Side-chain edits in a minibinder against an ASCH domain-containing protein

The starting design is a 63-residue minibinder modelled against an ASCH domain-containing protein from Chloroflexota. Its third strand pairs with a target strand, and the preceding loop lies against acidic and nonpolar surfaces. All structures and binding effects are computed, not measured, and may be mistaken.

Target sequence: MELKAEVETFWQDYVDSLPPGQRKTDSYTAWYFGNNPRLANELGGLVTQGTKTATCSLLYEYEEEGESLPEAGQLSIITDYDGHPLCIIETVEVQLLPYNQVPAQFAWEEGEGDRSLEYWRQAHWNYFSPICTALGREASEDMPLVCERFRLVYRRPNK

Starting design: MKKKTYYYYKLDPDNTLTIEILRLRSFRPPRYRVKRLKDLTDEEIRSIIEAVERGEAPDLDVR

Modelled complex:
């Protein structure tokens, strides 16, 4: 519960930062990007910098976990790998796209590497392929991705 | 490789029901979710709390 308390305190700081009379959102999810410390911290940093405004996941993972897809309006507290909150994002758009139909604009919004579609394709093929194998699936050019666009709504004050 | 989901609740004096959901996932990092449910009837509150106390997944889409 200690990390949950830090996340909840961060949430309350966000709520307290809102202008008077602004609608408070009541629910949040806390998570980190990627699957290792370097990726989680790097991608979280890109979000706090305003560089990263999109992310995607393999639909097969949602199916395997029995997890509902993200929806516009949902708030997420993005943490570093160790669970310390970095920022809050709001999901603004969710699309299901085949991997081979992700457009260059989305790759730019993901903010990774040189932000090119070519970099995005290579990085995400390398990221998703082991996951597909672990799920008993094959990576394919048309593997379905859950593509999310989001906006930054709060970040840790720098003092 | 079967995931596990854990539920916790807190009922506030204003009848806001807070549900904490921890998901342990086989191929992705754990995810922590907080849902705050407001304007529930007494029966809805009871149903959700009883499911959580039985170790079952509550119906959080009652609204």

Binder Tyr32 and Val34 make backbone hydrogen bonds with target Ala30 and Tyr28. Binder Phe27 rests on target Ala134 and Leu135, while binder Arg25, Arg28, Arg31, Arg36 and Lys38 form salt bridges. Each round is compared with the parent sequence, the best design up to that point.

Round 1. Y32L. Predicted outcome: no appreciable change in affinity. The third-strand tyrosine packs against target Lys4, Val7, Tyr28 and Ala30. Leucine reaches only Lys4 but preserves the backbone bond to Ala30, suggesting that the ring's wider contacts are dispensable. The edit is not kept.

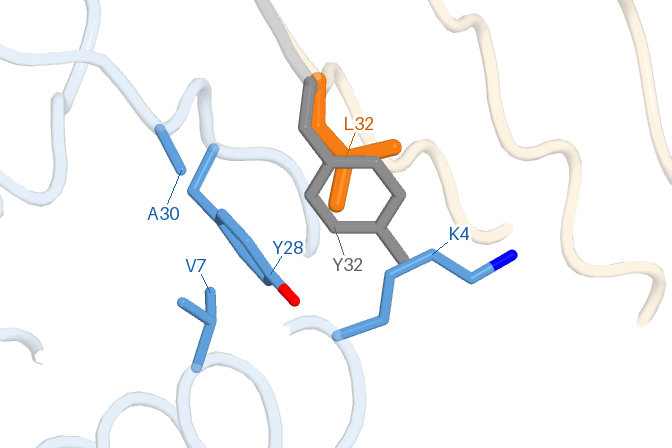
Y32L beside target Lys4, Val7, Tyr28 and Ala30, with the old side chain gray, the new one orange and target residues blue. These views use one predicted model apiece and draw its polar contacts as dashes; the text follows the consensus of the predictions, so the two can differ.

Round 2. Binding after R31H is tentatively predicted to be unchanged. Histidine gives up this strand position's salt bridge to target Glu67, still touches Thr29 and adds packing on Trp31. The changes may offset each other, and the parent sequence stands.

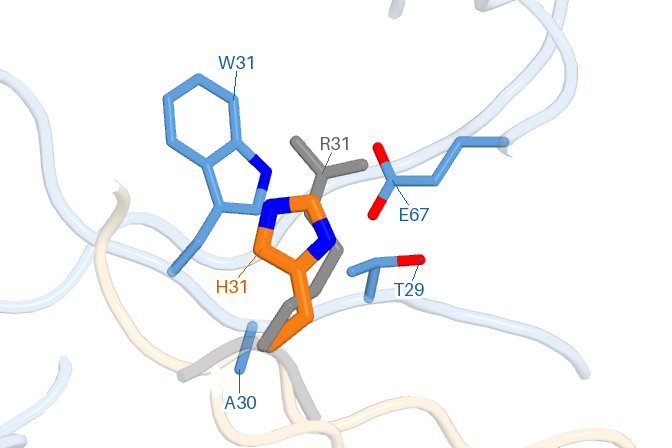
R31H with target Thr29, Trp31 and Glu67.

Round 3. Once Y32E is in the sequence, affinity is expected to be lower. The variant has no reliable placement on the target and is dropped. Since leucine is tolerated, the likely problem is a charge against the largely nonpolar patch at target Val7, Tyr28 and Ala30.

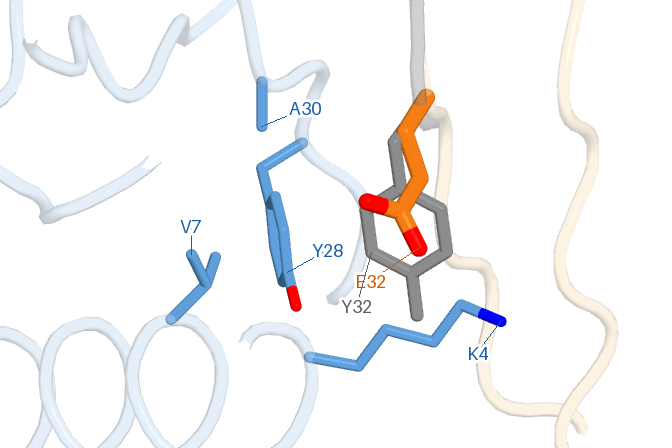
Y32E with target Lys4, Val7, Tyr28 and Ala30.

Round 4. The V34D variant is modelled as a weaker binder than the parent sequence. Valine packs on target Tyr28 and pairs with its backbone, whereas the variant's position is uncertain. Aspartate favors strands poorly and is costly to bury, either of which could explain this. Valine stays.

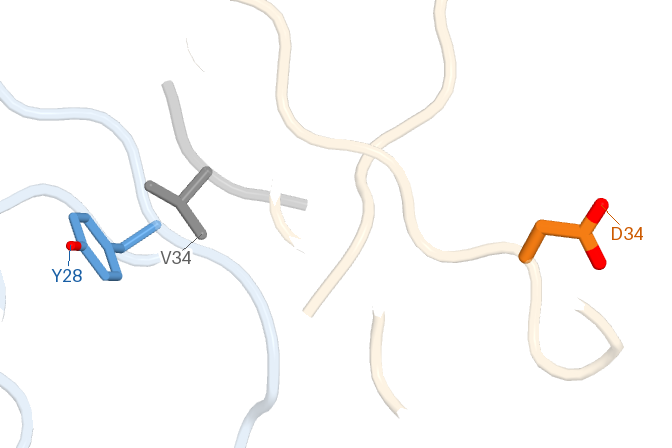
V34D laid onto the earlier design's pose, beside target Tyr28.

Round 5. For R28D, the predicted outcome is similar affinity. The loop's salt bridge to target Glu61 becomes a like-charge approach, and binder Arg31 loses its bridge to Glu67. A new hydrogen bond from the aspartate to target Tyr127 may compensate. The edit is not retained.

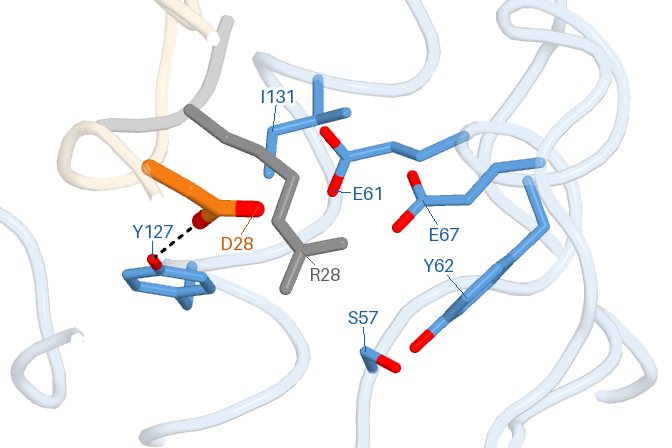
R28D with target Glu61, Glu67 and Tyr127.

Round 6. After R23K, predicted binding remains about the same. The second-strand arginine only grazes target Glu67, while lysine forms a salt bridge with it and hydrogen-bonds to the Glu65 backbone. Such exposed polar contacts may gain little over contact with water. Arginine stays.

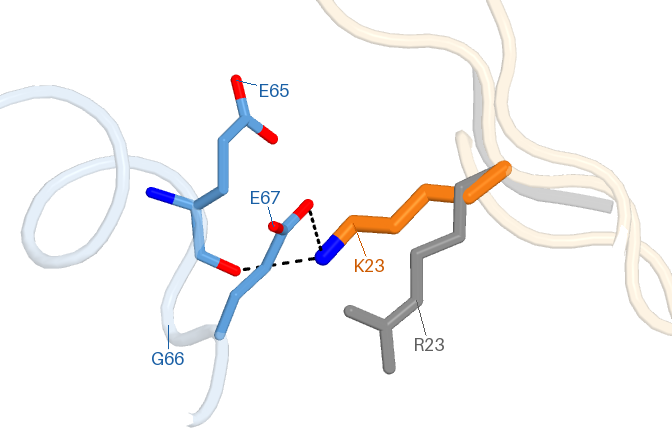
R23K with target Glu65, Gly66 and Glu67.

Round 7. With R36E in place, computed affinity falls. Arginine, late in the third strand, forms a salt bridge with target Glu8 and contacts Asp26. Glutamate would face both acids, and repulsion plausibly explains why no dependable complex emerges. The edit is discarded.

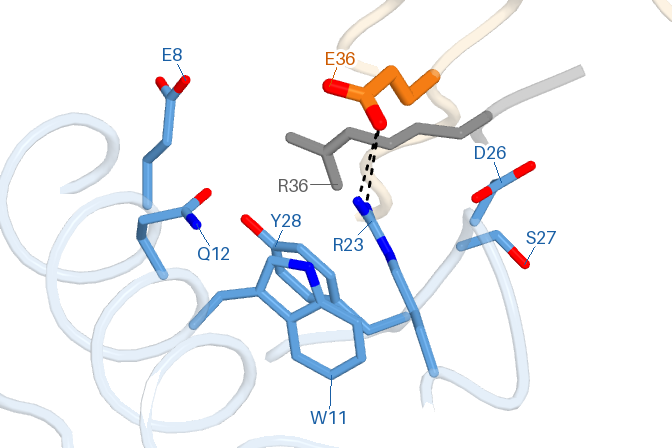
R36E with target Glu8, Trp11 and Asp26.

Round 8. The E20Y variant is predicted to bind more strongly than the parent sequence. The second-strand glutamate scarcely reaches target Lys4, whereas tyrosine packs on Leu3 and Glu8 and hydrogen-bonds to Glu8. Binder Lys10 also gains a bridge to Glu8, although binder Tyr32 loses some packing. Replacing an acid near Glu8 with a ring that donates a hydrogen bond probably helps. E20Y is carried forward.

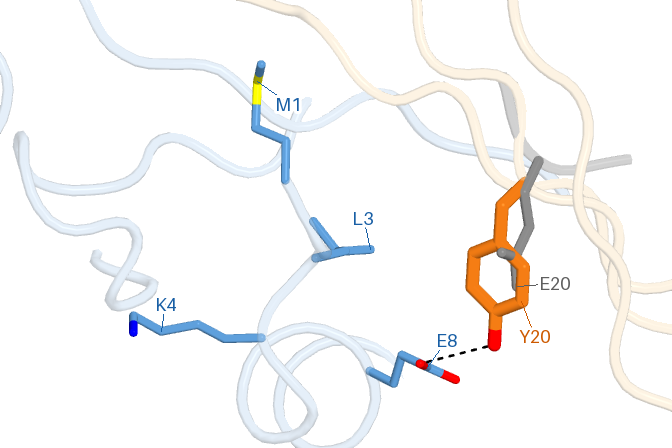
E20Y with target Leu3, Lys4 and Glu8.

Round 9. V34F. Predicted outcome: loss of affinity. The model cannot place this variant with confidence. Phenylalanine may be too bulky for the space valine fills against target Tyr28. Together with aspartate, this suggests a site for a compact, nonpolar residue, and valine remains.

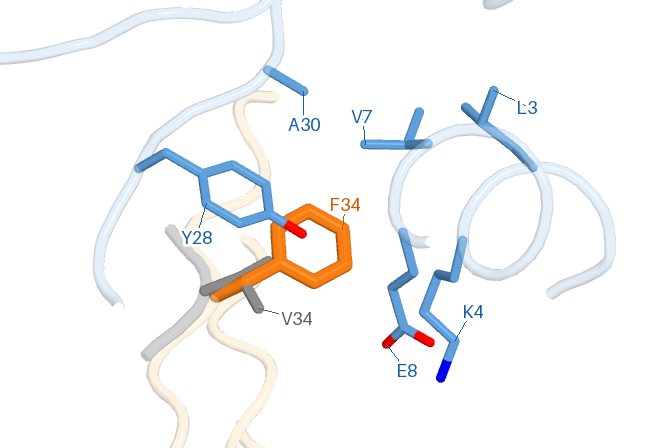
V34F with target Leu3, Val7, Tyr28 and Ala30.

Round 10. Binding after S26R is provisionally predicted to improve. The loop serine hydrogen-bonds to target Glu65 through both side chain and backbone. Arginine keeps the backbone bond, adds a salt bridge to Glu64 and reaches the backbone of Ala134. Its length and charge appear to suit these neighboring helices, and it enters the parent sequence.

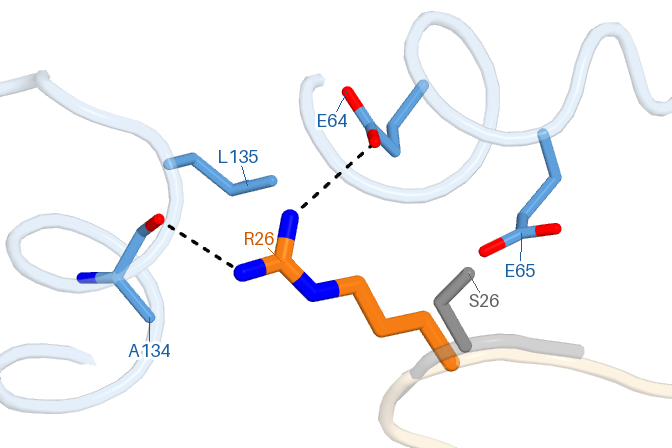
S26R with target Glu64, Glu65 and Ala134.

Round 11. Once R31L is introduced, affinity is expected to be higher. Leucine keeps the packing on target Thr29 and Trp31 while giving up the Glu67 salt bridge. Histidine brought no predicted gain in an earlier background, so an aliphatic side chain may suit this surface better than a polar one. R31L is retained.

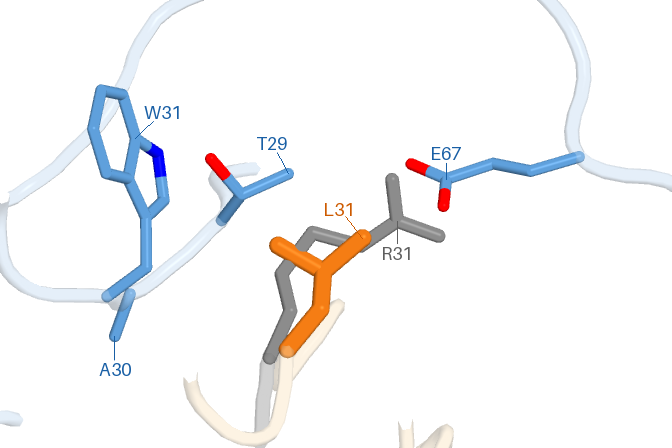
R31L with target Thr29, Trp31 and Glu67.

Round 12. The K4Q/L22F/R23M/R26F variant is modelled as a much weaker binder than the parent sequence. Position 4 remains without steady contact. Phe22 packs on target Met1, and Met23 trades a hydrogen bond to Glu65 for packing on Glu67. Phe26 loses arginine's links to target Glu64, Glu65 and Ala134. That loss is a plausible cause, but the edits cannot be separated, and none is kept.

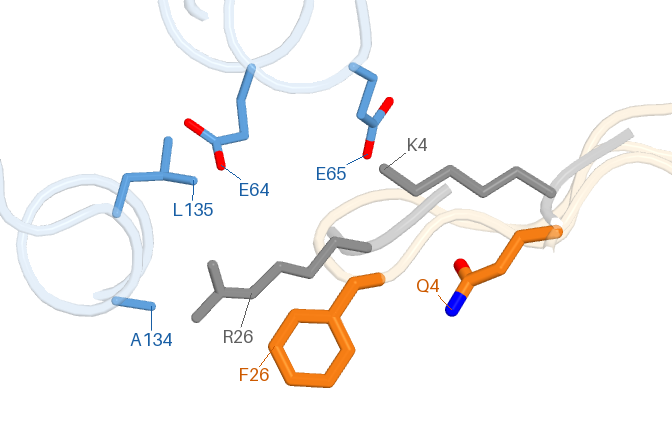
R26F and K4Q, with target Glu64, Glu65, Ala134 and Leu135.

Round 13. For F27V, the predicted outcome is a large loss of affinity. The loop phenylalanine covers target Ile131, Ala134 and Leu135. Valine touches Ile131, Leu135 and Glu61 but loses Ala134, and binder Arg28 leaves target Tyr62. The smaller side chain probably underfills this hydrophobic patch. Phenylalanine stays.

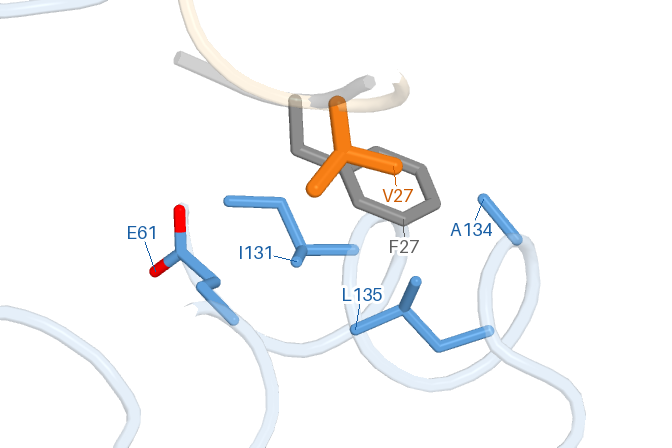
F27V with target Glu61, Ile131, Ala134 and Leu135.

Round 14. After K4R, binding appears unchanged in the prediction. The loop lysine has no persistent target contact, while arginine forms a salt bridge with target Glu65. This extra ion pair seems to add little, and the edit is set aside.

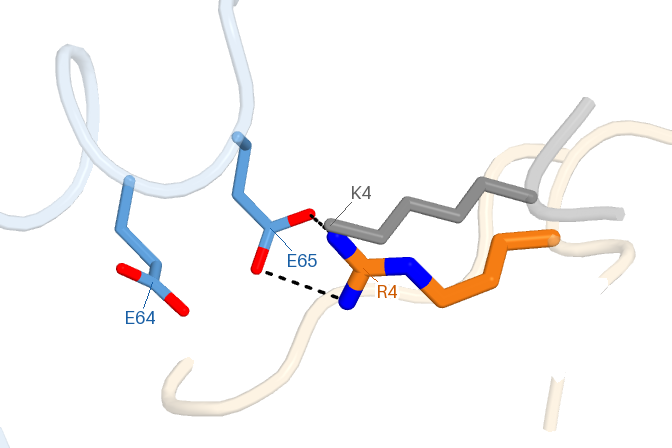
K4R with target Glu64 and Glu65.

Round 15. With L22T in the sequence, affinity is expected to be far lower. Both side chains merely brush target Met1, so direct contacts do not explain the result. Elsewhere, binder Lys10 and Arg28 lose salt bridges and Tyr20 loses target Leu3, although Arg36 gains a bridge. Leucine may help support the binder's sheet, and it is kept.

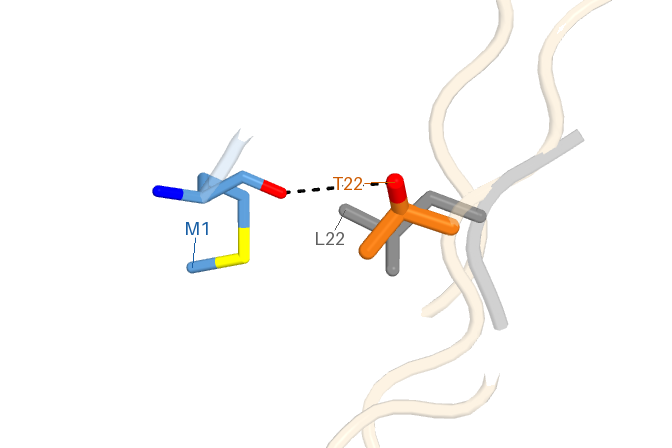
L22T beside target Met1.

Round 16. The R28E/L31F/Y32N/K38M variant is predicted to bind far more weakly than the parent sequence. It has no trustworthy pose and is dropped. The edits reverse a charge facing target Glu61 and Glu67, enlarge the residue on Trp31, shorten the one on Leu3 and remove a charge near target Arg23. No single edit can be blamed, particularly as an acid at binder position 28 was tolerated earlier.

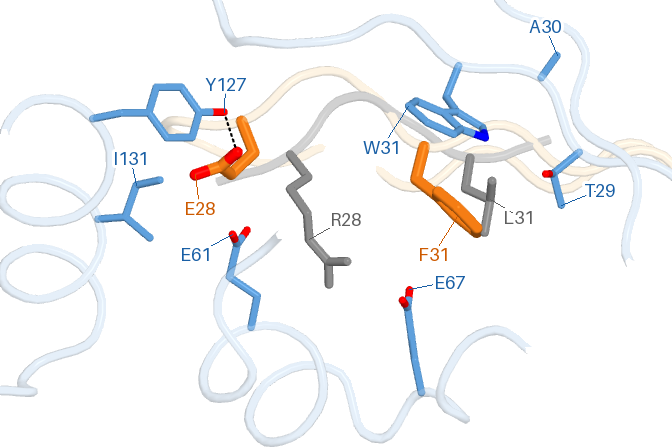
R28E and L31F, with target Thr29, Trp31, Glu61 and Glu67.

Round 17. R25H. Predicted outcome: little change in affinity. Histidine keeps this loop position's packing on target Glu65 and replaces the Glu67 salt bridge with a hydrogen bond and packing. A polar contact seems sufficient here. The parent sequence stands.

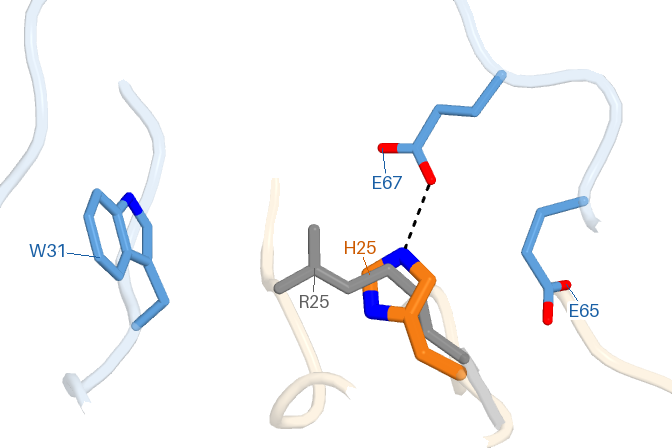
R25H with target Trp31, Glu65 and Glu67.

Round 18. Binding after K4R/K10R/K35V/R36I is tentatively predicted to improve. Arg4 bridges to target Glu65, Arg10 preserves the bridge to Glu8, and Val35 packs on Ser27 as lysine did. Ile36 keeps the backbone bond to target Asp26 but gives up arginine's side-chain contacts with Trp11, Gln12 and Asp26. Valine and isoleucine may stabilize the pairing strand. K4R alone made no clear difference, and the gain cannot be assigned to any one edit. All four are kept.

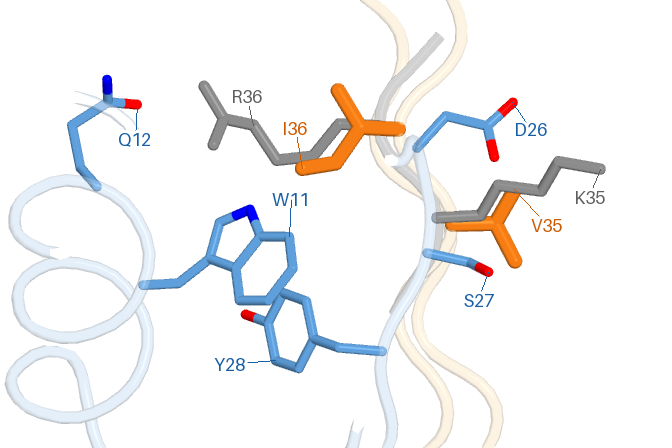
R36I and K35V, with target Trp11, Asp26, Ser27 and Tyr28.

The best design overall carries K4R/K10R/E20Y/S26R/R31L/K35V/R36I. It is predicted to bind far better than the starting design, with a confidently modelled interface.

Final design: MKKRTYYYYRLDPDNTLTIYILRLRRFRPPLYRVVILKDLTDEEIRSIIEAVERGEAPDLDVR

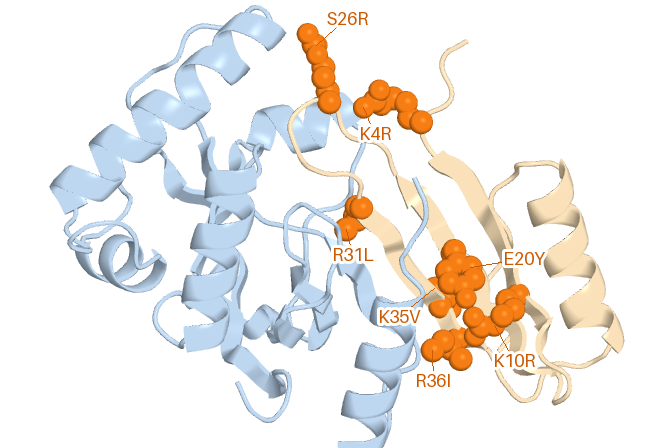
The final complex, with the target pale blue, the binder pale orange and side chains that differ from the start as orange spheres.

For this target, the predictions favor a binder strand that pairs with the backbone of target Asp26, Tyr28 and Ala30. Along that strand, they favor leucine at position 31 against target Trp31, tyrosine or leucine at 32, and compact valine at 34. Valine at 35 and isoleucine at 36 are supported only as part of a combined change.

Beyond the strand, the predictions favor a large hydrophobic ring at binder position 27 over target Ile131, Ala134 and Leu135, arginine at 26 toward Glu64, and tyrosine at 20 against Leu3 and Glu8. Leucine at 22 is worth preserving despite its slight contact. Binder positions 4, 23, 25 and 28 each tolerate a polar or charged substitution, and an added salt bridge does not ensure a predicted gain. The changes to avoid are acids at 32, 34 or 36, a bulky ring at 34, and smaller replacements such as valine at 27 or threonine at 22.